Antibody variants against homoserine dehydrogenase

The starting design was an antibody Fv modelled against homoserine dehydrogenase from Pseudomonadota. All structures and outcomes here were computed, and none was measured in an experiment.

Target sequence: MTVVKSVSIADIAIVGLGDVGTRFLEEMLRLKDRGIRIVSVAETEDTPGRRLAAEQGIPLKTLDEIVAKGHTVDVIFDLTGSLSLRRMLREKMIETGNRHTIIAPETMARLLWAVVTDEVLDDAGHVRGY

Starting design: VH: QVQLVQSGAEVKKPGASVKVSCKASGYTFTDRAINWVRQATGQGLEWMGWIKPKNGKTGYAQKFQGRVTMTRNTSISTAYMELSSLRSEDTAVYYCARTLFATRVDAFAYWGQGTTVTVSS VL: QSVLTQPPSVSAAPGQKVTISCSGSSSELVRAWISWYQQLPGTAPKLLIYDNNRRASGIPDRFSGSKSGTSATLGITGLQTGDEADYYCGTYLPRGKKENVFGGGTKLTVL

Residues are numbered sequentially along the target, heavy chain (HC) and light chain (LC), not by an antibody scheme. The third HC loop lay across a helical surface, with HC F101 to R104 gathered around target E26. The first HC loop reached target P48, R51 and E55. The LC met target R30, the adjoining loop at K32 and D33, and the stretch from V115 to E119. This design served as the first lead.

Mutant 1 combined HC R32->Y, HC F101->L and LC R54->K. HC R32 had formed a salt bridge with target E55, HC F101 had rested on target E26 and L52, and LC R54 had paired with target D33 beside K32. Predicted affinity fell sharply. No reliable pose emerged, so the contacts could not show which mutation was responsible.

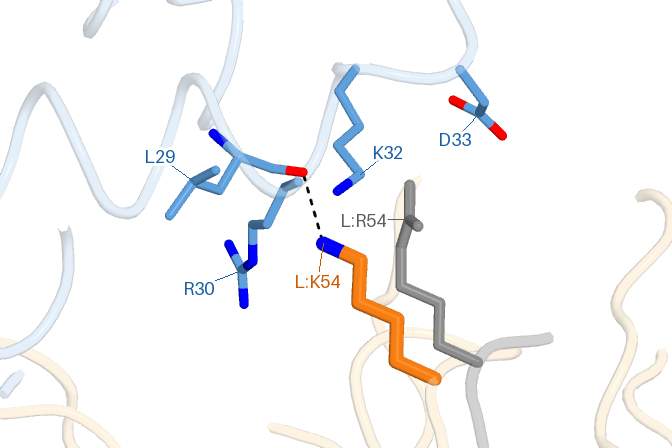
LC R54->K near target L29, R30, K32 and D33, with the old side chain gray, the new one orange and target residues blue. Throughout, dashed lines are the polar contacts of just the one model drawn; some don't hold up in repeat predictions, and the text doesn't count them.

Mutant 2 carried HC F101->M, HC R104->S and LC R54->E. The phenylalanine had touched target E26 and L52, HC R104 target E26 and R30, and LC R54 target K32 and D33. It was predicted to bind far worse, and its placement was uncertain. Lost packing and a new acid beside target D33 were both plausible causes.

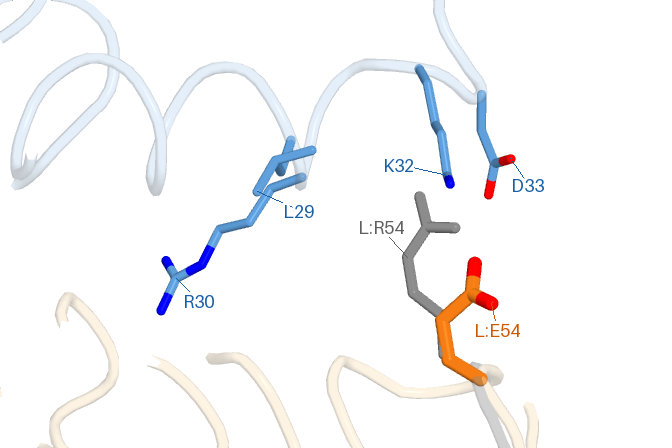
LC R54->E, laid onto the lead's pose, near target L29, R30, K32 and D33.

Mutant 3 made one mutation, LC W33->R, where the tryptophan had lain against target R30. It came out far behind in the prediction, without a dependable pose. An aromatic ring can stack favorably on arginine, so replacing it with another positive charge probably traded attraction for repulsion.

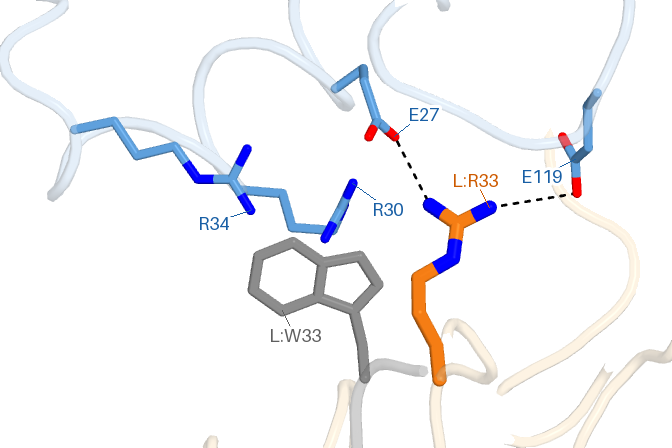
LC W33->R with target E27, R30, R34 and E119.

Mutant 4 introduced HC A102->P, where the alanine backbone had hydrogen-bonded to target E26. Predicted affinity rose, and this became the current lead. The proline nestled against target T22, E26, P48 and L52, while HC D106 lost its salt bridge to target R30. Proline cannot donate a backbone hydrogen bond, but filling the space between two helices, and perhaps stiffening the loop, apparently outweighed these losses.

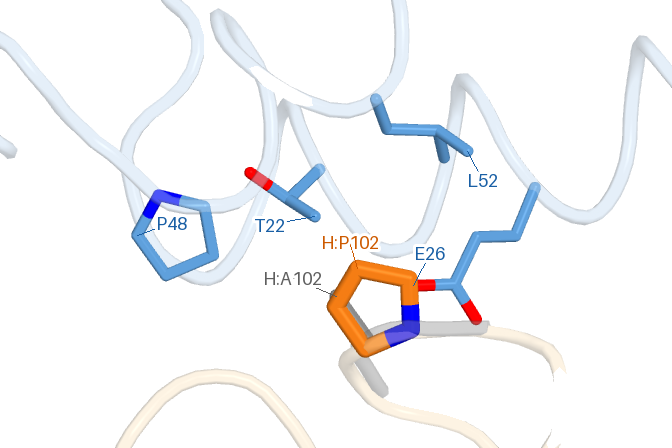
HC A102->P among target T22, E26, P48 and L52.

Mutant 5 paired HC D106->Q with LC E28->R. The aspartate now had no lasting target contact, and the glutamate only grazed target D118. The pair was predicted to be advantageous and joined HC P102 in the current lead. HC Q106 hydrogen-bonded to target E119, whereas LC R28 found no regular partner. Elsewhere, HC R104 gained a salt bridge to target E26 and LC W33 a hydrogen bond to the target V116 backbone, while HC K57 lost its pairing with target D122. A neutral amide plausibly suited target E119 better than an acid, though neither mutation was tested alone.

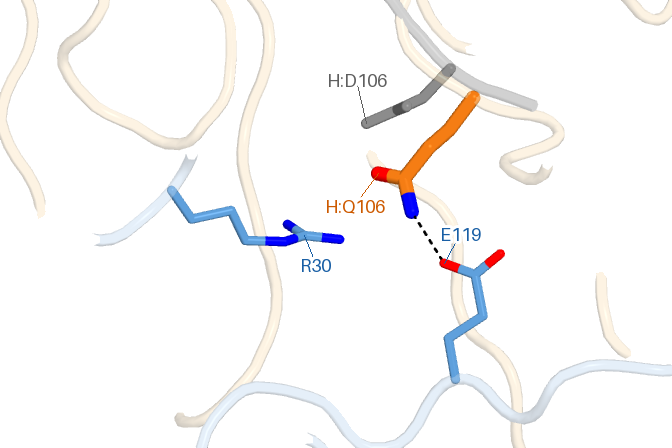
HC D106->Q with target R30 and E119.

Mutant 6 brought together HC R32->Y, LC W33->R and LC R54->K. HC R32 had paired with target E55, LC W33 had touched target R30 and V116, and LC R54 had reached target L29, K32 and D33. The set was predicted to be severely damaging and gave no trustworthy pose. Mutant 3 made the missing tryptophan a likely contributor.

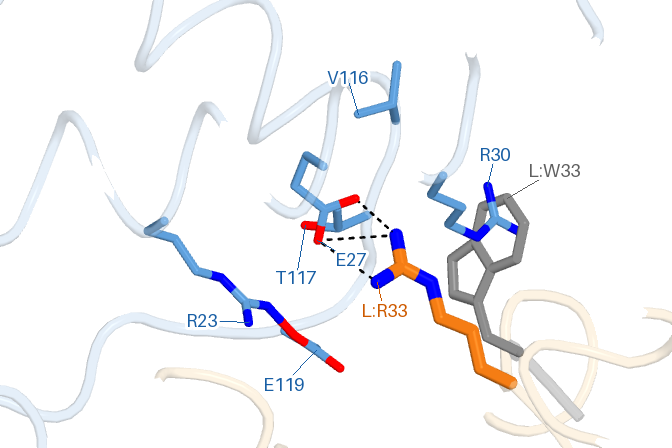
LC W33->R with target R23, E27, R30, V116, T117 and E119.

Mutant 7 contained HC F101->V, HC R104->E and LC N53->D. HC F101 had covered target E26 and L52, HC R104 had formed a salt bridge with target E26, and LC N53 had brushed target D33. Predicted affinity dropped steeply. The complex could not be modelled with confidence, but both new acids would have faced target acids, and valine offered less packing surface.

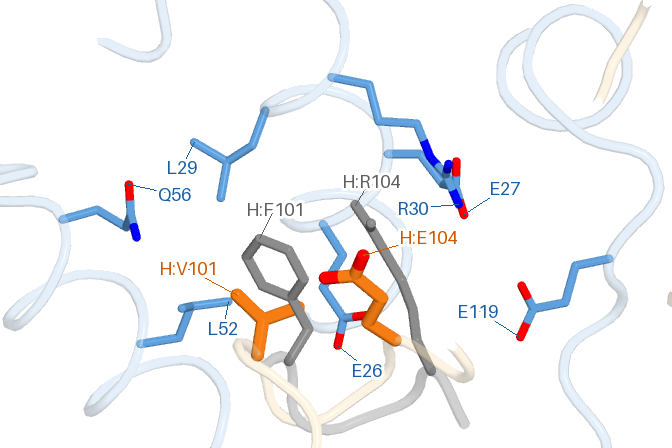
HC R104->E and HC F101->V, laid onto the lead's pose, near target E26, E27, R30 and L52.

Mutant 8 made HC T103->M, LC R31->D and LC R95->Y. The threonine had hydrogen-bonded to target E26, and both arginines had paired with target D118, with LC R31 also bonding to the target backbone at A114, V115 and T117. This mutant was predicted to bind much worse and had no settled pose. Methionine lacked the threonine hydroxyl, and aspartate was probably ill suited to the carbonyls at a helix end, but these effects could not be separated.

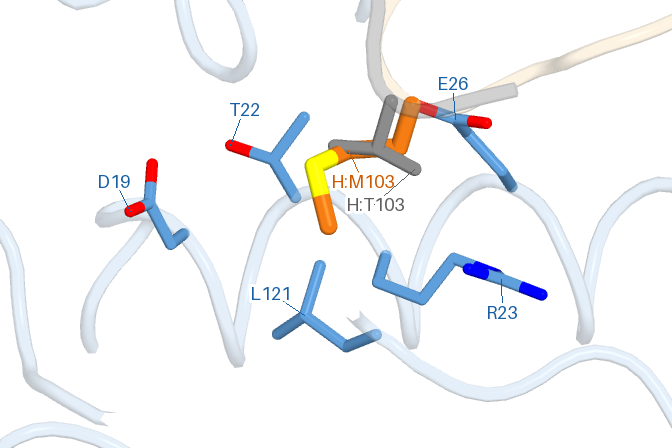
HC T103->M, laid onto the lead's pose, near target D19, T22, R23, E26 and L121.

Mutant 9 combined HC N55->D, HC F101->L and LC W33->R. The asparagine had skimmed target D123, the phenylalanine had met target E26 and L52, and the tryptophan target R30 and V116. The prediction put it far behind the current lead. In a shifted pose, HC D55 had no stable partner, HC L101 kept the old neighbors, and LC R33 paired with target E27 close to the positive R30. HC R104 also moved from target E26 toward E27, suggesting a disturbed interface center.

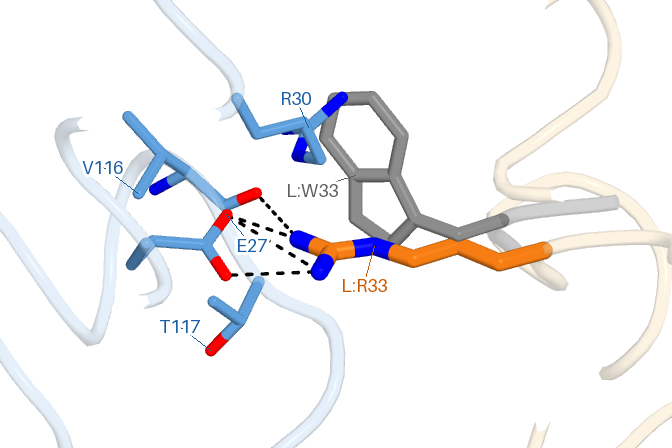
LC W33->R beside target E27, R30, V116 and T117.

Mutant 10 joined HC F101->T to LC W33->R, replacing the rings that had rested on target E26 and L52 and on target R30 and V116, respectively. A large fall in predicted affinity followed, with no convincing pose. Removing both aromatic surfaces probably cost packing on both chains.

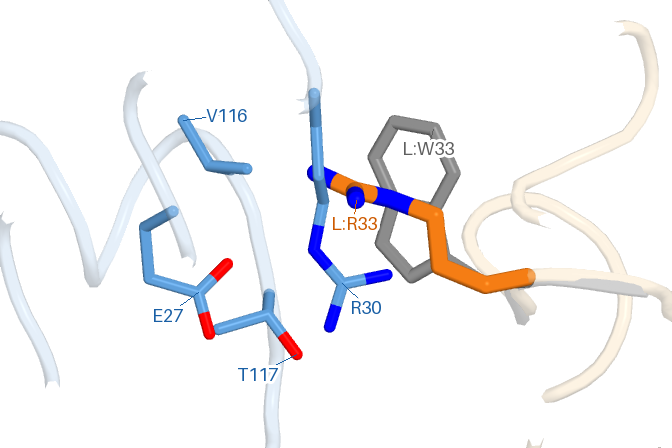
LC W33->R, laid onto the lead's pose, near target E27, R30, V116 and T117.

Mutant 11 carried HC F101->L and LC R54->K. The former position had contacted target E26 and L52, the latter target L29, K32 and D33. It was predicted to bind worse. Leucine kept the same partners, and lysine retained the salt bridge to target D33 while bonding to the backbone of target R30 instead of L29. HC R104 lost some contact with target E26 and R30. The smaller side chains may have fitted less closely, though either could have been responsible.

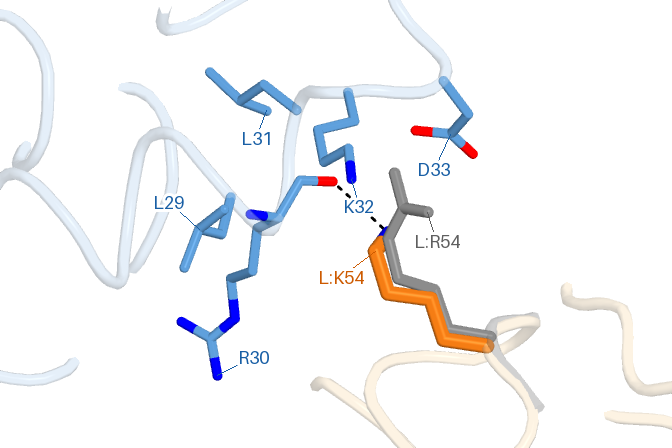
LC R54->K alongside target L29 through D33.

Mutant 12 introduced HC T28->I, where threonine had leaned on target R51. It was predicted to be tolerated, with essentially no change, and the current lead stayed. Isoleucine leaned on the same residue, suggesting that this contact did not need a hydroxyl.

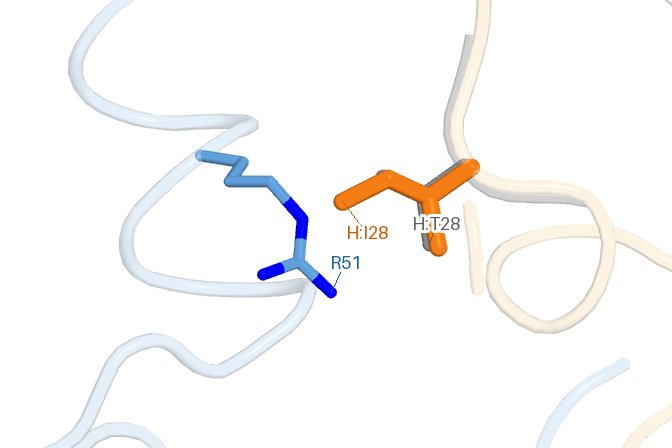
HC T28->I next to target R51.

Mutant 13 paired HC K57->N with LC R95->Y. The lysine had lightly touched target D122 and D123, and the arginine had formed a salt bridge with target D118. It came out about level in the prediction and was not kept. Asparagine grazed target D123, and tyrosine lay against target D118. Neither charge seemed essential, perhaps because LC R31 also paired with target D118.

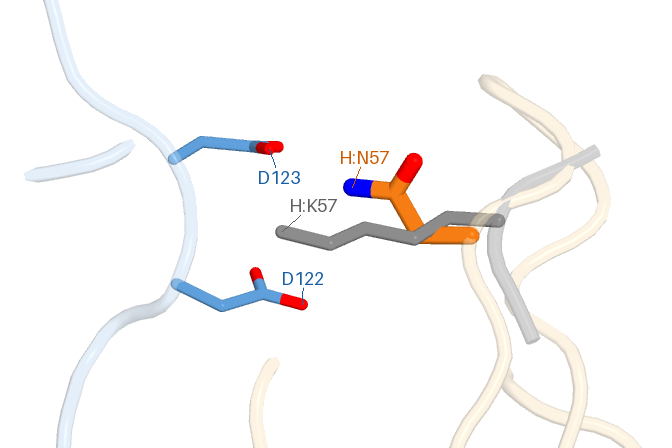
HC K57->N near target D122 and D123.

Mutant 14 made HC R104->N and LC R54->G. The HC arginine had engaged target E26 and R30, and the LC arginine target L29, K32 and D33. The pair was predicted to be highly damaging. No reliable pose was found, but two long side chains and their salt bridges had been removed, which probably mattered.

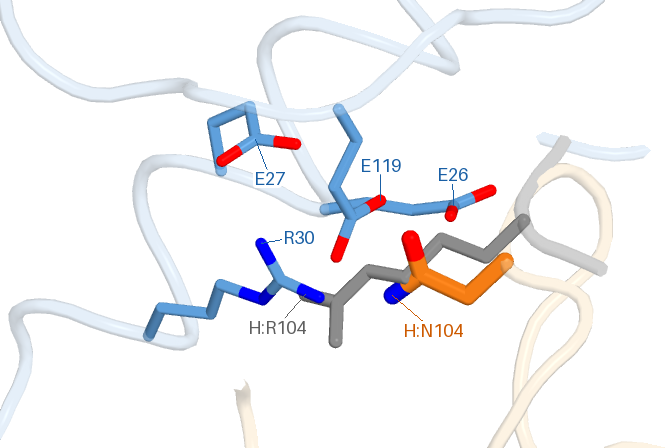
HC R104->N with target E26, E27, R30 and E119.

Mutant 15 placed LC W33->R alone in the current lead, where the tryptophan had touched target R30 and hydrogen-bonded to the target V116 backbone. Predicted affinity fell. Arginine kept that hydrogen bond and paired with target E27, but sat near the positive target R23 and R30, and HC R104 lost its packing against target E26 and R30. The new salt bridge apparently could not offset the lost ring and crowded charges.

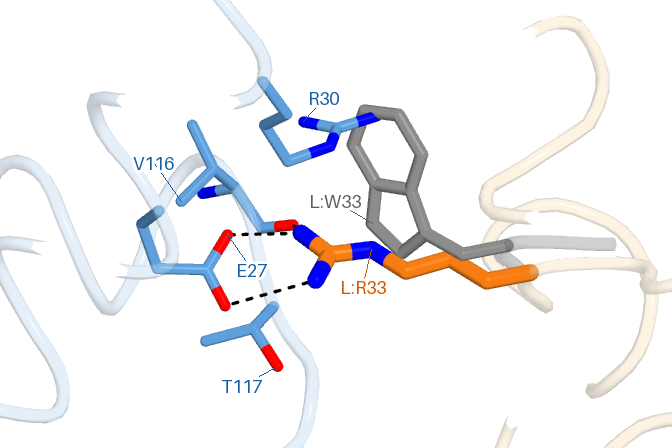
LC W33->R among target E27, R30, V116 and T117.

Mutant 16 combined HC T28->I, LC R28->E and LC R54->H. HC T28 had touched target R51, LC R28 had lacked a regular partner, and LC R54 had paired with target D33 beside the positive K32. It came out ahead in the prediction and became the current lead, with all three mutations kept. HC I28 still met target R51, and LC E28 made no lasting contact. LC H54 hydrogen-bonded to the target backbone at L29 and R30 and rested against K32 and D33, while HC R104 lost some contact with target E26. Given mutant 12, histidine was the likeliest contributor, perhaps by offering hydrogen bonds with little charge beside target K32, but it was never isolated.

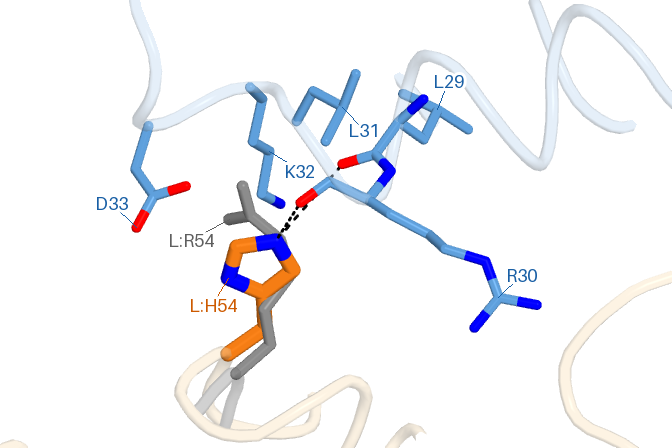
LC R54->H alongside target L29 through D33.

Mutant 17 applied LC W33->R to this lead, in which the tryptophan still contacted target R30 and V116. It was predicted to bind far worse. Arginine again paired with target E27 and bonded to the target V116 backbone, but HC R104 came away from target R30, and LC N53 lost a hydrogen bond to target D33. As before, a positive charge seemed a poor substitute for a ring beside target R30.

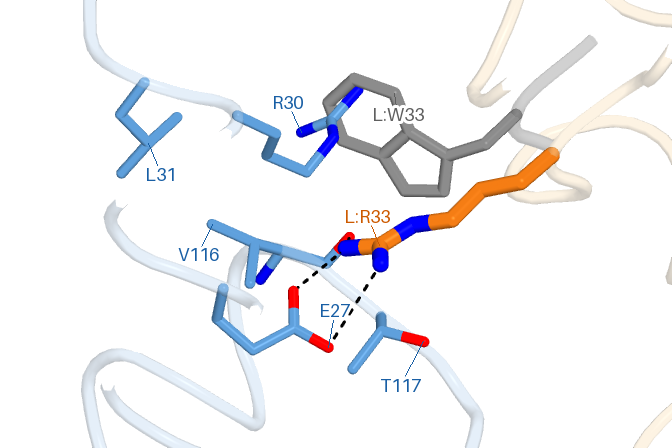
LC W33->R with target E27, R30, L31, V116 and T117.

The best design overall was mutant 16, which had a confidently modelled interface and was predicted to bind far better than the start. It carried HC T28->I, HC A102->P, HC D106->Q and LC R54->H, with LC position 28 back at its original glutamate.

Final design: VH: QVQLVQSGAEVKKPGASVKVSCKASGYIFTDRAINWVRQATGQGLEWMGWIKPKNGKTGYAQKFQGRVTMTRNTSISTAYMELSSLRSEDTAVYYCARTLFPTRVQAFAYWGQGTTVTVSS VL: QSVLTQPPSVSAAPGQKVTISCSGSSSELVRAWISWYQQLPGTAPKLLIYDNNHRASGIPDRFSGSKSGTSATLGITGLQTGDEADYYCGTYLPRGKKENVFGGGTKLTVL

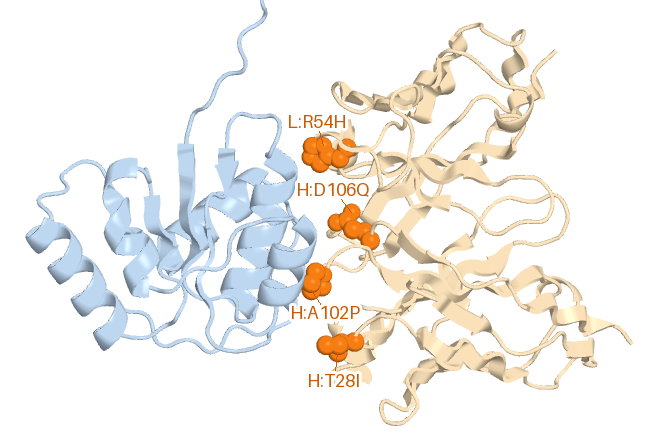
The whole final complex, with the target pale blue, the binder pale orange and side chains that differ from the start as orange spheres.

Against this target, the predictions favored a closely packed third HC loop around target E26. That meant an aromatic HC F101 against target L52, HC P102 between the helices, a hydroxyl at HC T103 and a positive HC R104 for target E26, and a neutral amide at HC Q106 for target E119. On the LC, they favored W33 and the acidic D51 against target R30, a positive R31 at the helix end by target D118, and H54 along the target backbone near K32. Support was firmest for HC P102 and LC W33, which single mutations tested. The other preferences rested on contacts or combined mutations.

HC position 28 tolerated change, as did HC 57 and LC 95 together. The predictions argued against arginine at LC 33, even when it gained a salt bridge. They also disfavored combinations that shrank HC F101, replaced HC R104, or set acids against target E26, D33 or D118.